Side-chain swaps in a minibinder against Holliday junction resolvase

This site on Holliday junction resolvase asks a binder to satisfy the backbone hydrogen bonds of an exposed β-strand edge, cover the nonpolar side chains beside it, and accommodate charges of both signs around the rim. The starting design is a 64-residue minibinder.

Target sequence: MTKSRAKGARAELEFAGLCFDNLGIKVERNLEQSRAGGHDLIGLVGWAPEVKARADIPGRSELLSMWAQTLDQANRASAKPVLAVKVNRRGWTIYVDLADLNDSWQRCKSWAAIEPEDFFQLVREGM

Starting binder sequence: MEEDDTLIVEIRKDYAIFIISDEDGNPVTMRRELNVDKITHSVVKDVLEKNLDEAIEAYEEYKQ

Co-folded model of the target and the binder:
Amino acid sequence: MTKSRAKGARAELEFAGLCFDNLGIKVERNLEQSRAGGHDLIGLVGWAPEVKARADIPGRSELLSMWAQTLDQANRASAKPVLAVKVNRRGWTIYVDLADLNDSWQRCKSWAAIEPEDFFQLVREGM
Amino acid sequence: MEEDDTLIVEIRKDYAIFIISDEDGNPVTMRRELNVDKITHSVVKDVLEKNLDEAIEAYEEYKQ
């Protein structure tokens, strides 16, 4: 139990570090909200990041569940959803809403899976 | 393609994969090669504009 929460906290701090390294933006954990569901990184303006750490590559059903949580969090924050998943010894994959990459795409539940460096390039383009 | 279907597009510098599935999780996958230096909004838009209709068509044919 406590190992899982510590792993999640480390993953959030690592993601915040990536934001600083790539964007020069200070992203912080909002500890007051962490009990409500782990959606509280603040400082990445316009985005509502959800960070997950896993030992193994998550299956499709688990990814869909994590994405649903990410959408719910982003909706509450009135921001764009982004799900960052760290898999042990394999690295990060970043999931974003396809509608945020292509304004005309609205036909189904949809997202794009990209590498962190590509996500940060897309963020820099929107800055 | 139905509202409850899902579309995942994995975009890397050397390929894109379109994965479309129904509520039951029966995926149809289409892969396309890329050769780009960076994944920009322009690249994403181009990949979708050139390939998405074909991916959807493949999915619709499979479901028949």

All structures and binding effects described here come from computation, not from measurement.

At the outset, the binder's first strand pairs with the target's backbone at Lys109, Trp111 and Ala113, while its helix lies against target Leu98, Leu101, Trp105 and Leu122. Each step makes one or more swaps in the binder and is compared with the reference, the best design up to that point. Swaps are carried forward only when the variant becomes the new reference.

Step 1. A variant with proline in place of Asp4, threonine in place of Leu7, isoleucine in place of Val9 and glutamate in place of Asp53 should bind far less tightly than the starting design. It has no reliably modelled pose. In the reference, loop residue Asp4 grazes target Lys109, and helix residue Asp53 forms a salt bridge with target Arg107. Leu7 and Val9 pair with the target strand and both touch its Leu98. Disturbing this strand is a plausible cause, but the four swaps cannot be separated.

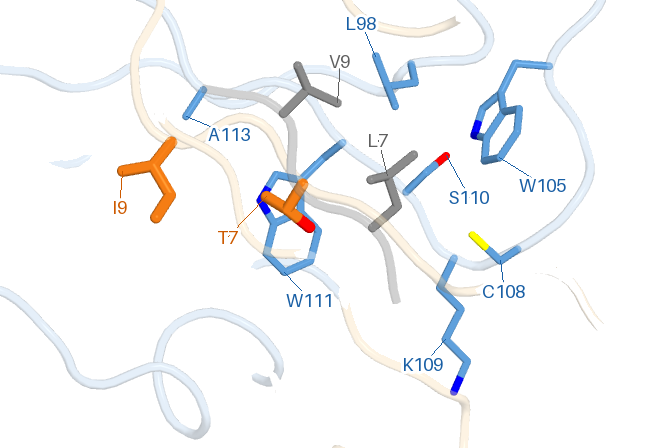
Threonine in place of Leu7 and isoleucine in place of Val9, overlaid on the earlier pose near target Leu98, Trp105 and Trp111, with old side chains gray, new ones orange and target residues blue. These views use one predicted model apiece and draw its polar contacts as dashes; the text goes by what most predictions agree on, which may be fewer bonds.

Step 2. The swaps are isoleucine in place of Thr6, lysine in place of Arg12, isoleucine in place of Val44 and aspartate in place of Glu49. Predicted affinity improves, and the variant becomes the reference. On the first strand, Ile6 gives up threonine's hydrogen bond to target Arg60 and rests against Arg60, Leu64 and Trp111. Lys12 keeps the salt bridge to target Glu115 but loses arginine's contacts with Ala113 and Ile114. On the helix, Ile44 reaches target Leu122 as well as Leu101, while Asp49 only brushes Asn102. Better nonpolar coverage may explain the gain, though no single swap can be credited.

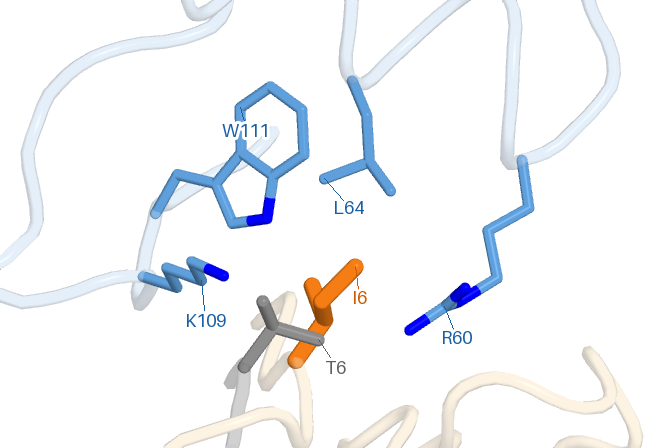
Isoleucine in place of Thr6, with target Arg60, Leu64, Lys109 and Trp111.

Step 3. The modelled effect of aspartate in place of Asn26 is to strengthen binding greatly, and this swap is kept. Neither residue at this loop position holds a steady contact with the target. Elsewhere, binder Asp4 gains a salt bridge to target Lys109, and binder Ile8 loses its packing on target Trp111. The added negative charge may suit the basic residues of the site, but any such effect is indirect.

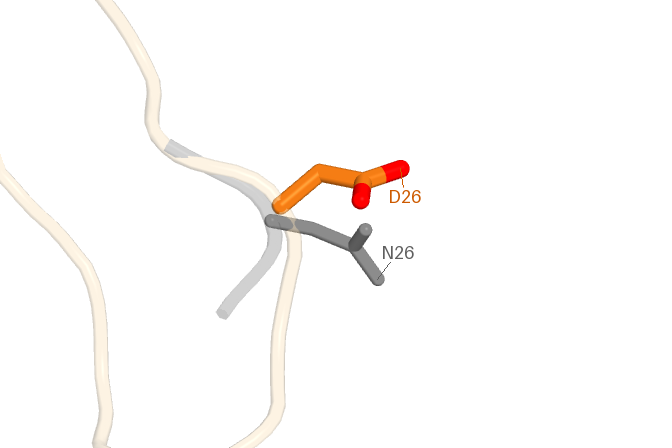
Aspartate in place of Asn26, with no target residue close enough to draw.

Step 4. With serine in place of Ile56, the complex shows impaired binding in the prediction. This helix position has no steady target contact in either the reference or the variant, although Ile56 touches target Trp105 in the starting design. The salt bridge from binder Asp4 to target Lys109 disappears. A small polar residue may support the helix less well, but local contacts do not explain the loss.

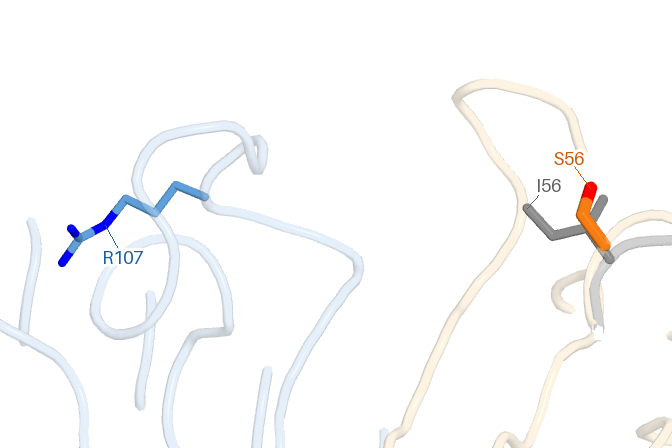
Serine in place of Ile56, with target Arg107.

Step 5. The variant with lysine in place of Tyr62 should bind far less tightly than the reference. Position 62 lies near the end of the helix, and neither side chain engages the target. Farther away, binder Asp4 loses its bridge to target Lys109, and binder His41 no longer packs against target Glu125. The ring may help hold the binder's fold, or the added positive charge may be unfavorable; the contacts do not decide between these.

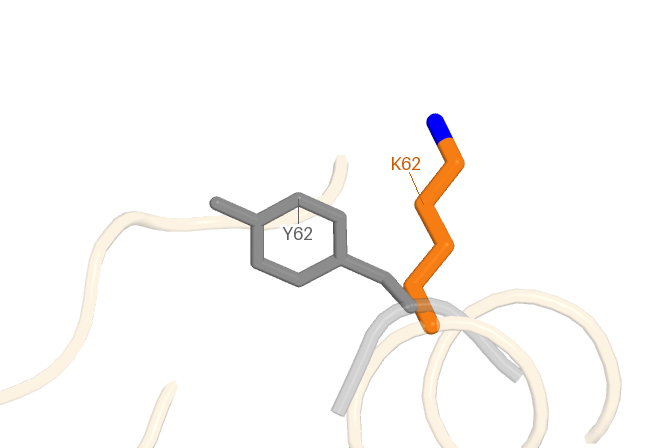
Lysine in place of Tyr62, with no target residue within drawing range.

Step 6. The swap is glutamate in place of Lys12. Predicted affinity falls steeply, and no dependable pose emerges. Lys12, at the end of the first strand, forms a salt bridge with target Glu115, as arginine does in the starting design. Reversing the charge probably turns that attraction into repulsion.

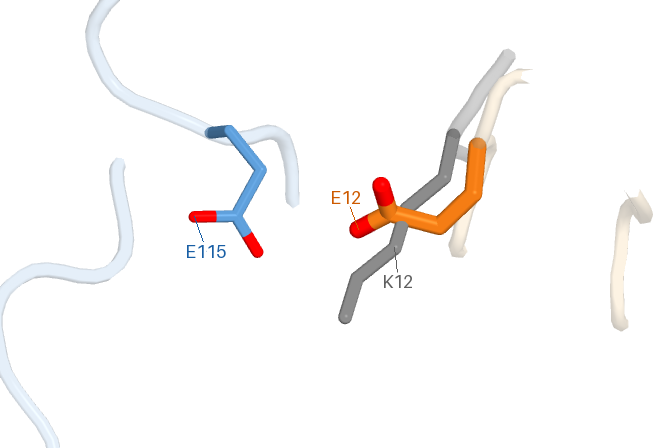
Glutamate in place of Lys12, with target Glu115.

Step 7. What serine in place of Lys13 does to computed binding is weaken it sharply. Lys13 reaches from the loop after the first strand to form a salt bridge with target Glu117, whereas the short, neutral serine makes no lasting contact. Binder Ile56 gains contacts with target Trp105 and Arg107, evidently without compensating. Together with step 6, this suggests that the target's acidic patch favors positive partners.

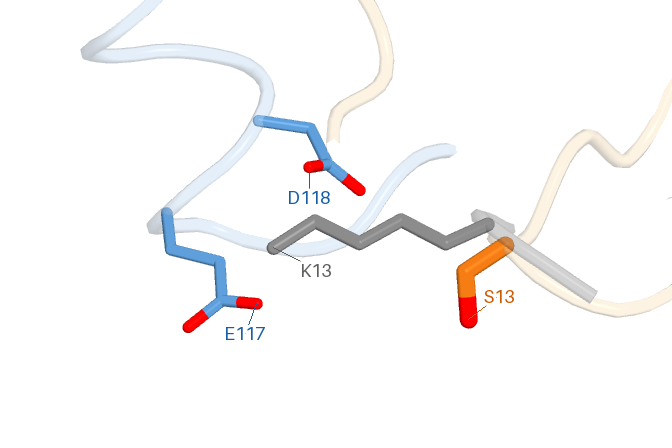
Serine in place of Lys13, with target Glu117 and Asp118.

Step 8. With tryptophan in place of Ile8, the complex shows greatly impaired predicted binding and cannot be placed with confidence. In the reference, Ile8 sits in the middle of the paired strand and only skims target Trp111 and Ala113. Such light contact need not mean spare room, and the bulky indole may not fit while the strands remain paired.

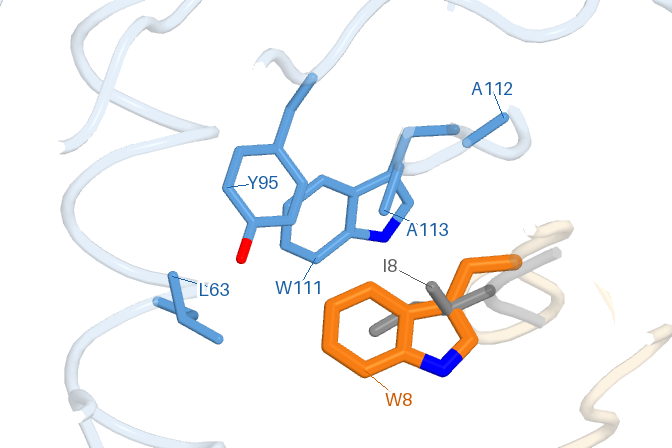
Tryptophan in place of Ile8, with target Leu63, Tyr95, Trp111 and Ala113.

Step 9. A binder with phenylalanine in place of His41 is expected to bind far less tightly than the reference. At the start of the helix, both rings lie against target Leu101, Leu122 and Glu125, and the backbone hydrogen bond to Glu125 survives. Histidine's additional hydrogen bond to Glu125 is lost, since phenylalanine has no ring nitrogen. The position appears to need polarity as well as a flat surface.

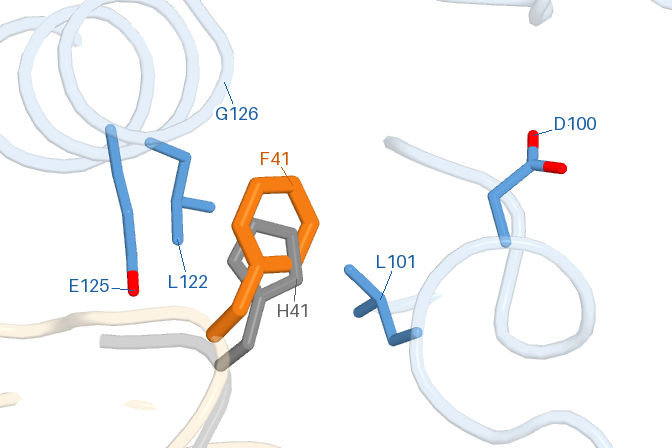
Phenylalanine in place of His41, with target Leu101, Leu122 and Glu125.

Step 10. This step combines methionine in place of Ile8, valine in place of Lys13, glutamine in place of Ser21 and methionine in place of Glu23. Predicted affinity is much worse, and the pose is unresolved. The swaps remove the charges that pair binder Lys13 with target Glu117 and binder Glu23, also in a loop, with target Lys109. They also alter Ile8 and Ser21, a second-strand residue that touches target Arg60. Step 7 suggests that losing Lys13 could be enough, but the contributions are not resolved.

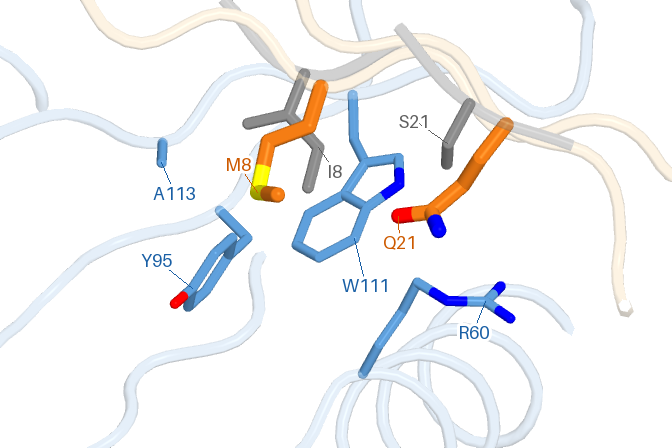
Methionine in place of Ile8 and glutamine in place of Ser21, with target Arg60, Tyr95, Trp111 and Ala113.

Step 11. The computed effect of histidine in place of Leu7 is to weaken binding severely, leaving no trustworthy pose. Leu7 lies against target Trp105 and Ser110 while its backbone bonds to Lys109 and Trp111. A rigid, polar ring is probably a poor substitute for leucine in this largely nonpolar spot.

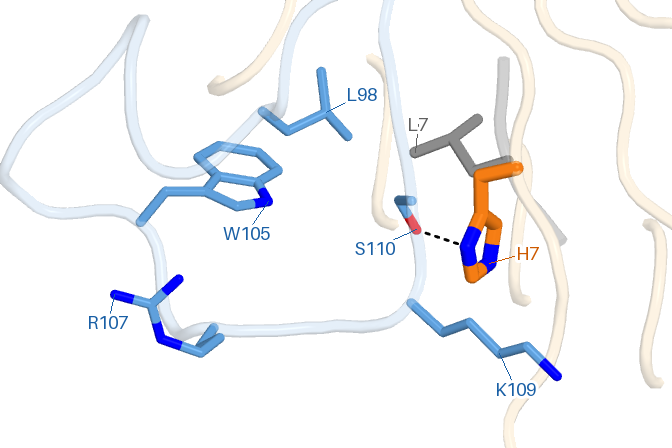
Histidine in place of Leu7, with target Leu98, Trp105 and Ser110.

Step 12. With isoleucine in place of Val9, now tested alone, the modelled complex shows strongly impaired binding. The backbone hydrogen bonds to target Trp111 and Ala113 persist, and the longer side chain even adds contact with Leu98. Binder Asp4 loses its bridge to target Lys109, but the contacts offer no clear explanation for so large a drop. The extra carbon may crowd a closely fitted position, which could also contribute to the result of step 1.

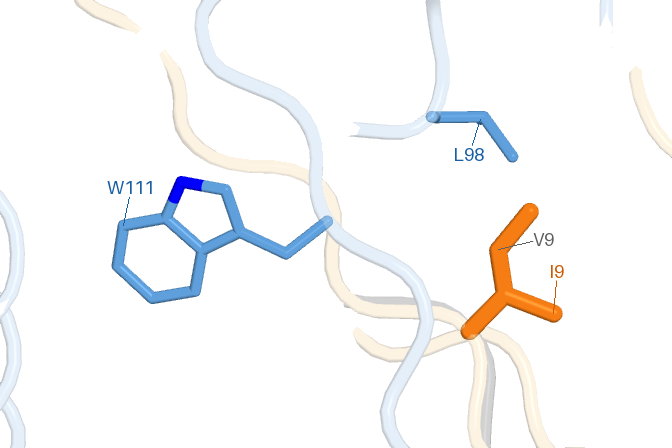
Isoleucine in place of Val9, with target Leu98 and Trp111.

Step 13. The variant with threonine in place of Ile6, valine in place of Thr29, valine in place of Ile44 and phenylalanine in place of Tyr62 should bind less tightly than the reference. Thr6 regains its hydrogen bond to target Arg60 but leaves Leu64 and Trp111, and Val44 no longer reaches target Leu122. Position 29, on the third strand, and position 62 remain out of contact. Binder Asp4 and Glu23 both lose their bridges to target Lys109. The result is consistent with the isoleucines helping in step 2, without isolating either.

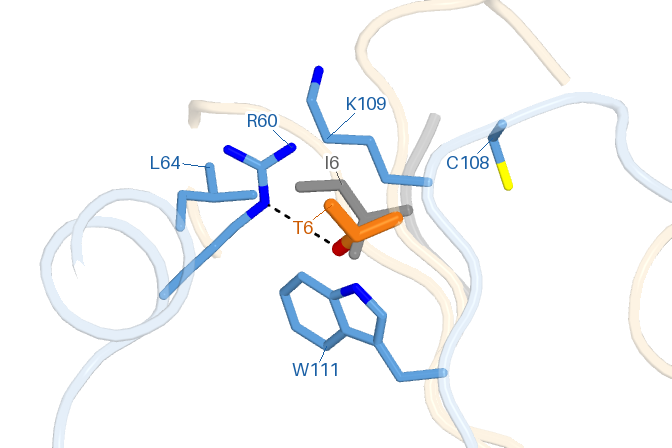
Threonine in place of Ile6, with target Arg60, Leu64, Lys109 and Trp111.

Step 14. The swap is tyrosine in place of Leu48. Computed affinity worsens greatly. From the helix, Leu48 fits against target Leu98, Asn102 and Trp105, whereas tyrosine retains only Leu98 and Trp105. Binder Ile6 also loses contact with target Trp111, and the bridges from binder Asp4 and Glu23 to target Lys109 break. These distant changes suggest that the larger ring shifts the binder's seating.

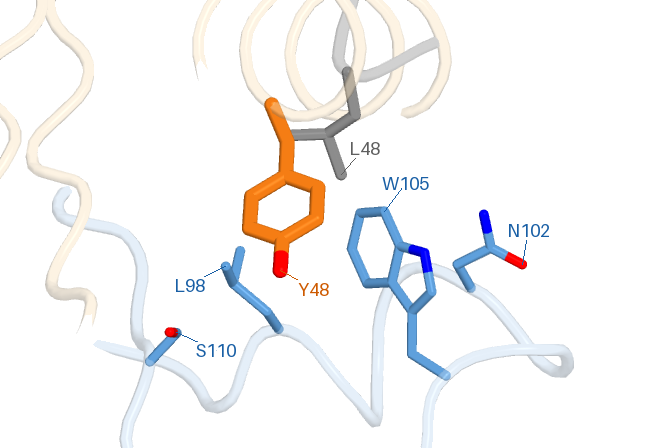
Tyrosine in place of Leu48, with target Leu98, Asn102, Trp105 and Ser110.

Step 15. Phenylalanine in place of Leu48 is predicted to weaken binding substantially. Of leucine's partners on the target, it keeps only Leu98, and binder Glu23 again loses its bridge to target Lys109. Because both aromatic residues fare badly, ring size and shape are likelier causes than tyrosine's hydroxyl.

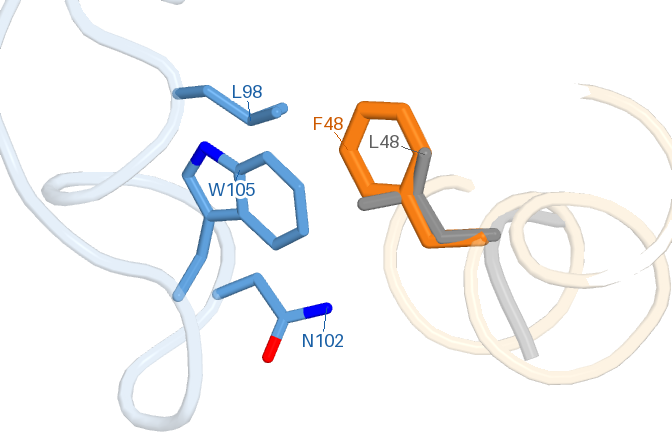
Phenylalanine in place of Leu48, with target Leu98, Asn102 and Trp105.

Step 16. With alanine in place of Ile8, the complex shows much poorer predicted binding and no well-defined pose. Alanine removes most of the side chain beside target Trp111 and Ala113. Since both shrinking and enlarging this residue are costly, isoleucine probably supplies a suitable volume, and its β-branched shape may stabilize the strand.

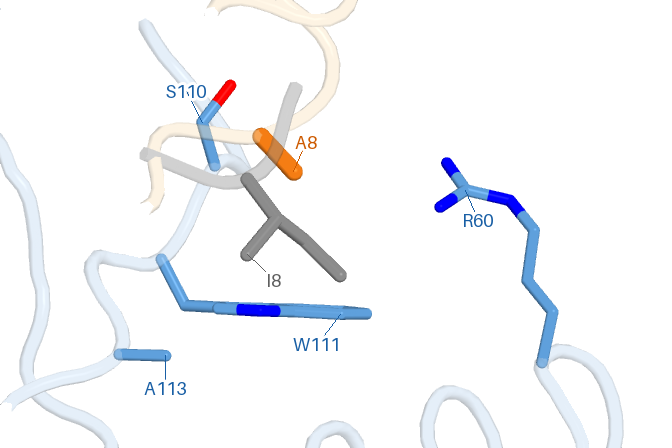
Alanine in place of Ile8, with target Arg60, Ser110, Trp111 and Ala113.

Step 17. The variant with tyrosine in place of Glu10 should bind more tightly, and it becomes the reference. On the first strand, glutamate makes only glancing contact with target Ala113, whereas tyrosine sits against it. Binder Ile8 now packs against target Leu63 and Trp111. Binder His41 exchanges a hydrogen bond to target Glu125 for one to the backbone of Leu101, and binder Lys12 and Thr40 lose some packing. The gain may come from replacing a charge with a ring that covers nonpolar surface and suits a β-strand.

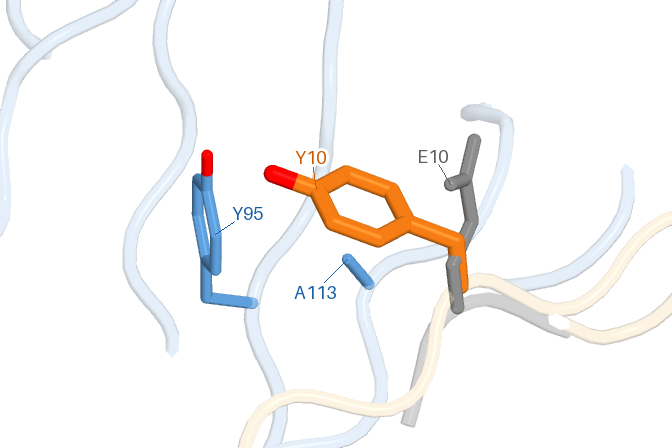
Tyrosine in place of Glu10, with target Tyr95 and Ala113.

Step 18. The swap is serine in place of Leu7. Predicted affinity drops far below that of the reference. Serine preserves the backbone hydrogen bonds to target Lys109 and Trp111 and still touches Ser110, but it cannot reach Leu98 or Trp105. Strand pairing alone therefore seems insufficient. The threonine and histidine variants likewise fit a need for a sizeable aliphatic side chain here.

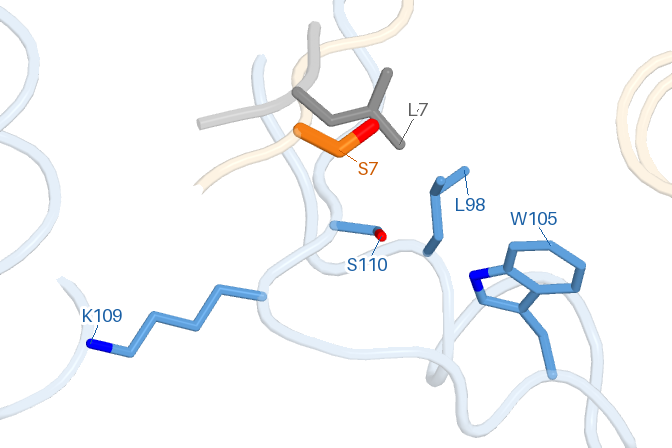
Serine in place of Leu7, with target Leu98, Trp105, Lys109 and Ser110.

Step 19. Methionine in place of Ser21 leaves modelled binding about as it is, so the reference stands. Serine both touches and hydrogen-bonds to target Arg60, while methionine keeps only the packing. Backbone hydrogen bonds to Arg60 appear from binder Asp4 and Glu23 as the one from Gly25 disappears. The flexible arginine apparently finds other partners, which may offset the loss.

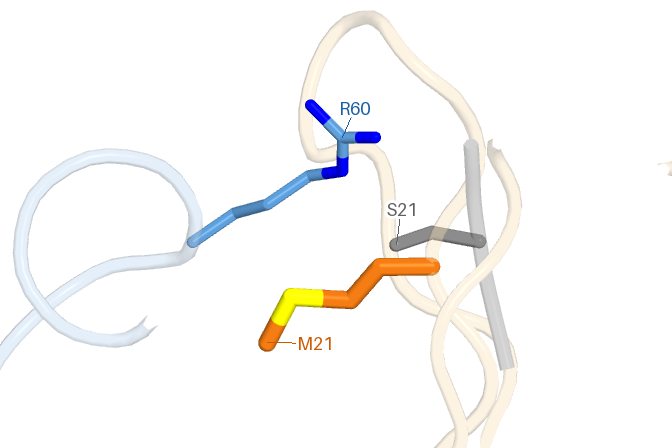
Methionine in place of Ser21, with target Arg60.

The best design overall is that of step 17. It carries Ile6, Tyr10, Lys12, Asp26, Ile44 and Asp49, and is predicted to bind far better than the starting design, with a confidently modelled interface.

Final binder sequence: MEEDDILIVYIKKDYAIFIISDEDGDPVTMRRELNVDKITHSVIKDVLDKNLDEAIEAYEEYKQ

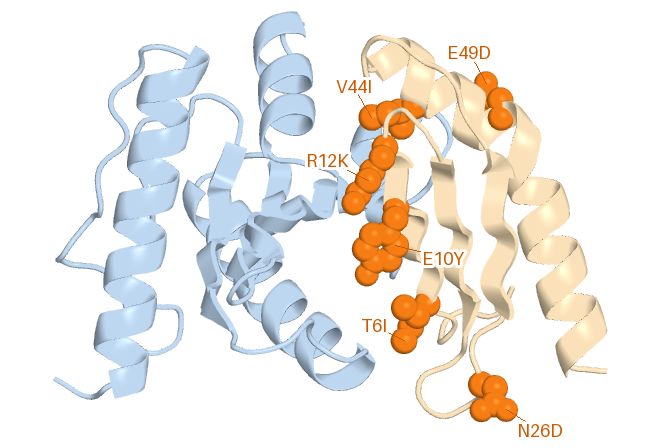
The final complex, with the target pale blue, the binder pale orange and side chains that differ from the start shown as orange spheres.

The predictions favor a binder whose first strand pairs through positions 7, 9 and 11 with the backbone of target Lys109, Trp111 and Ala113, and whose side chains fit closely on either face. These are leucine at 7 against target Leu98 and Trp105, isoleucine at 8 against Leu63 and Trp111, valine at 9, and tyrosine at 10 over Ala113. On the helix, they favor leucine at 48 against target Leu98 and a hydrogen-bonding histidine at 41 beside Leu101 and Glu125, with Leu52 and Ile56 covering target Trp105. Isoleucines at 6 and 44 extend the nonpolar coverage, although they are tested only alongside other swaps.

At the rim, the predictions favor positive residues at binder positions 12 and 13, toward target Glu115 and Glu117, though the bridge from Lys13 is not a steady feature of the final model. Acidic residues at 4 and 23 pair with target Lys109, and position 21 accepts either serine or methionine. Asp26 and Tyr62 are preferred over the asparagine and lysine tried there, despite making no direct contact. The changes to avoid are polar residues at 7, much larger or smaller ones at 8, extra bulk at 9, aromatic rings at 48, a nonpolar ring at 41, serine at 56, and reversal or loss of the positive charges at 12 and 13.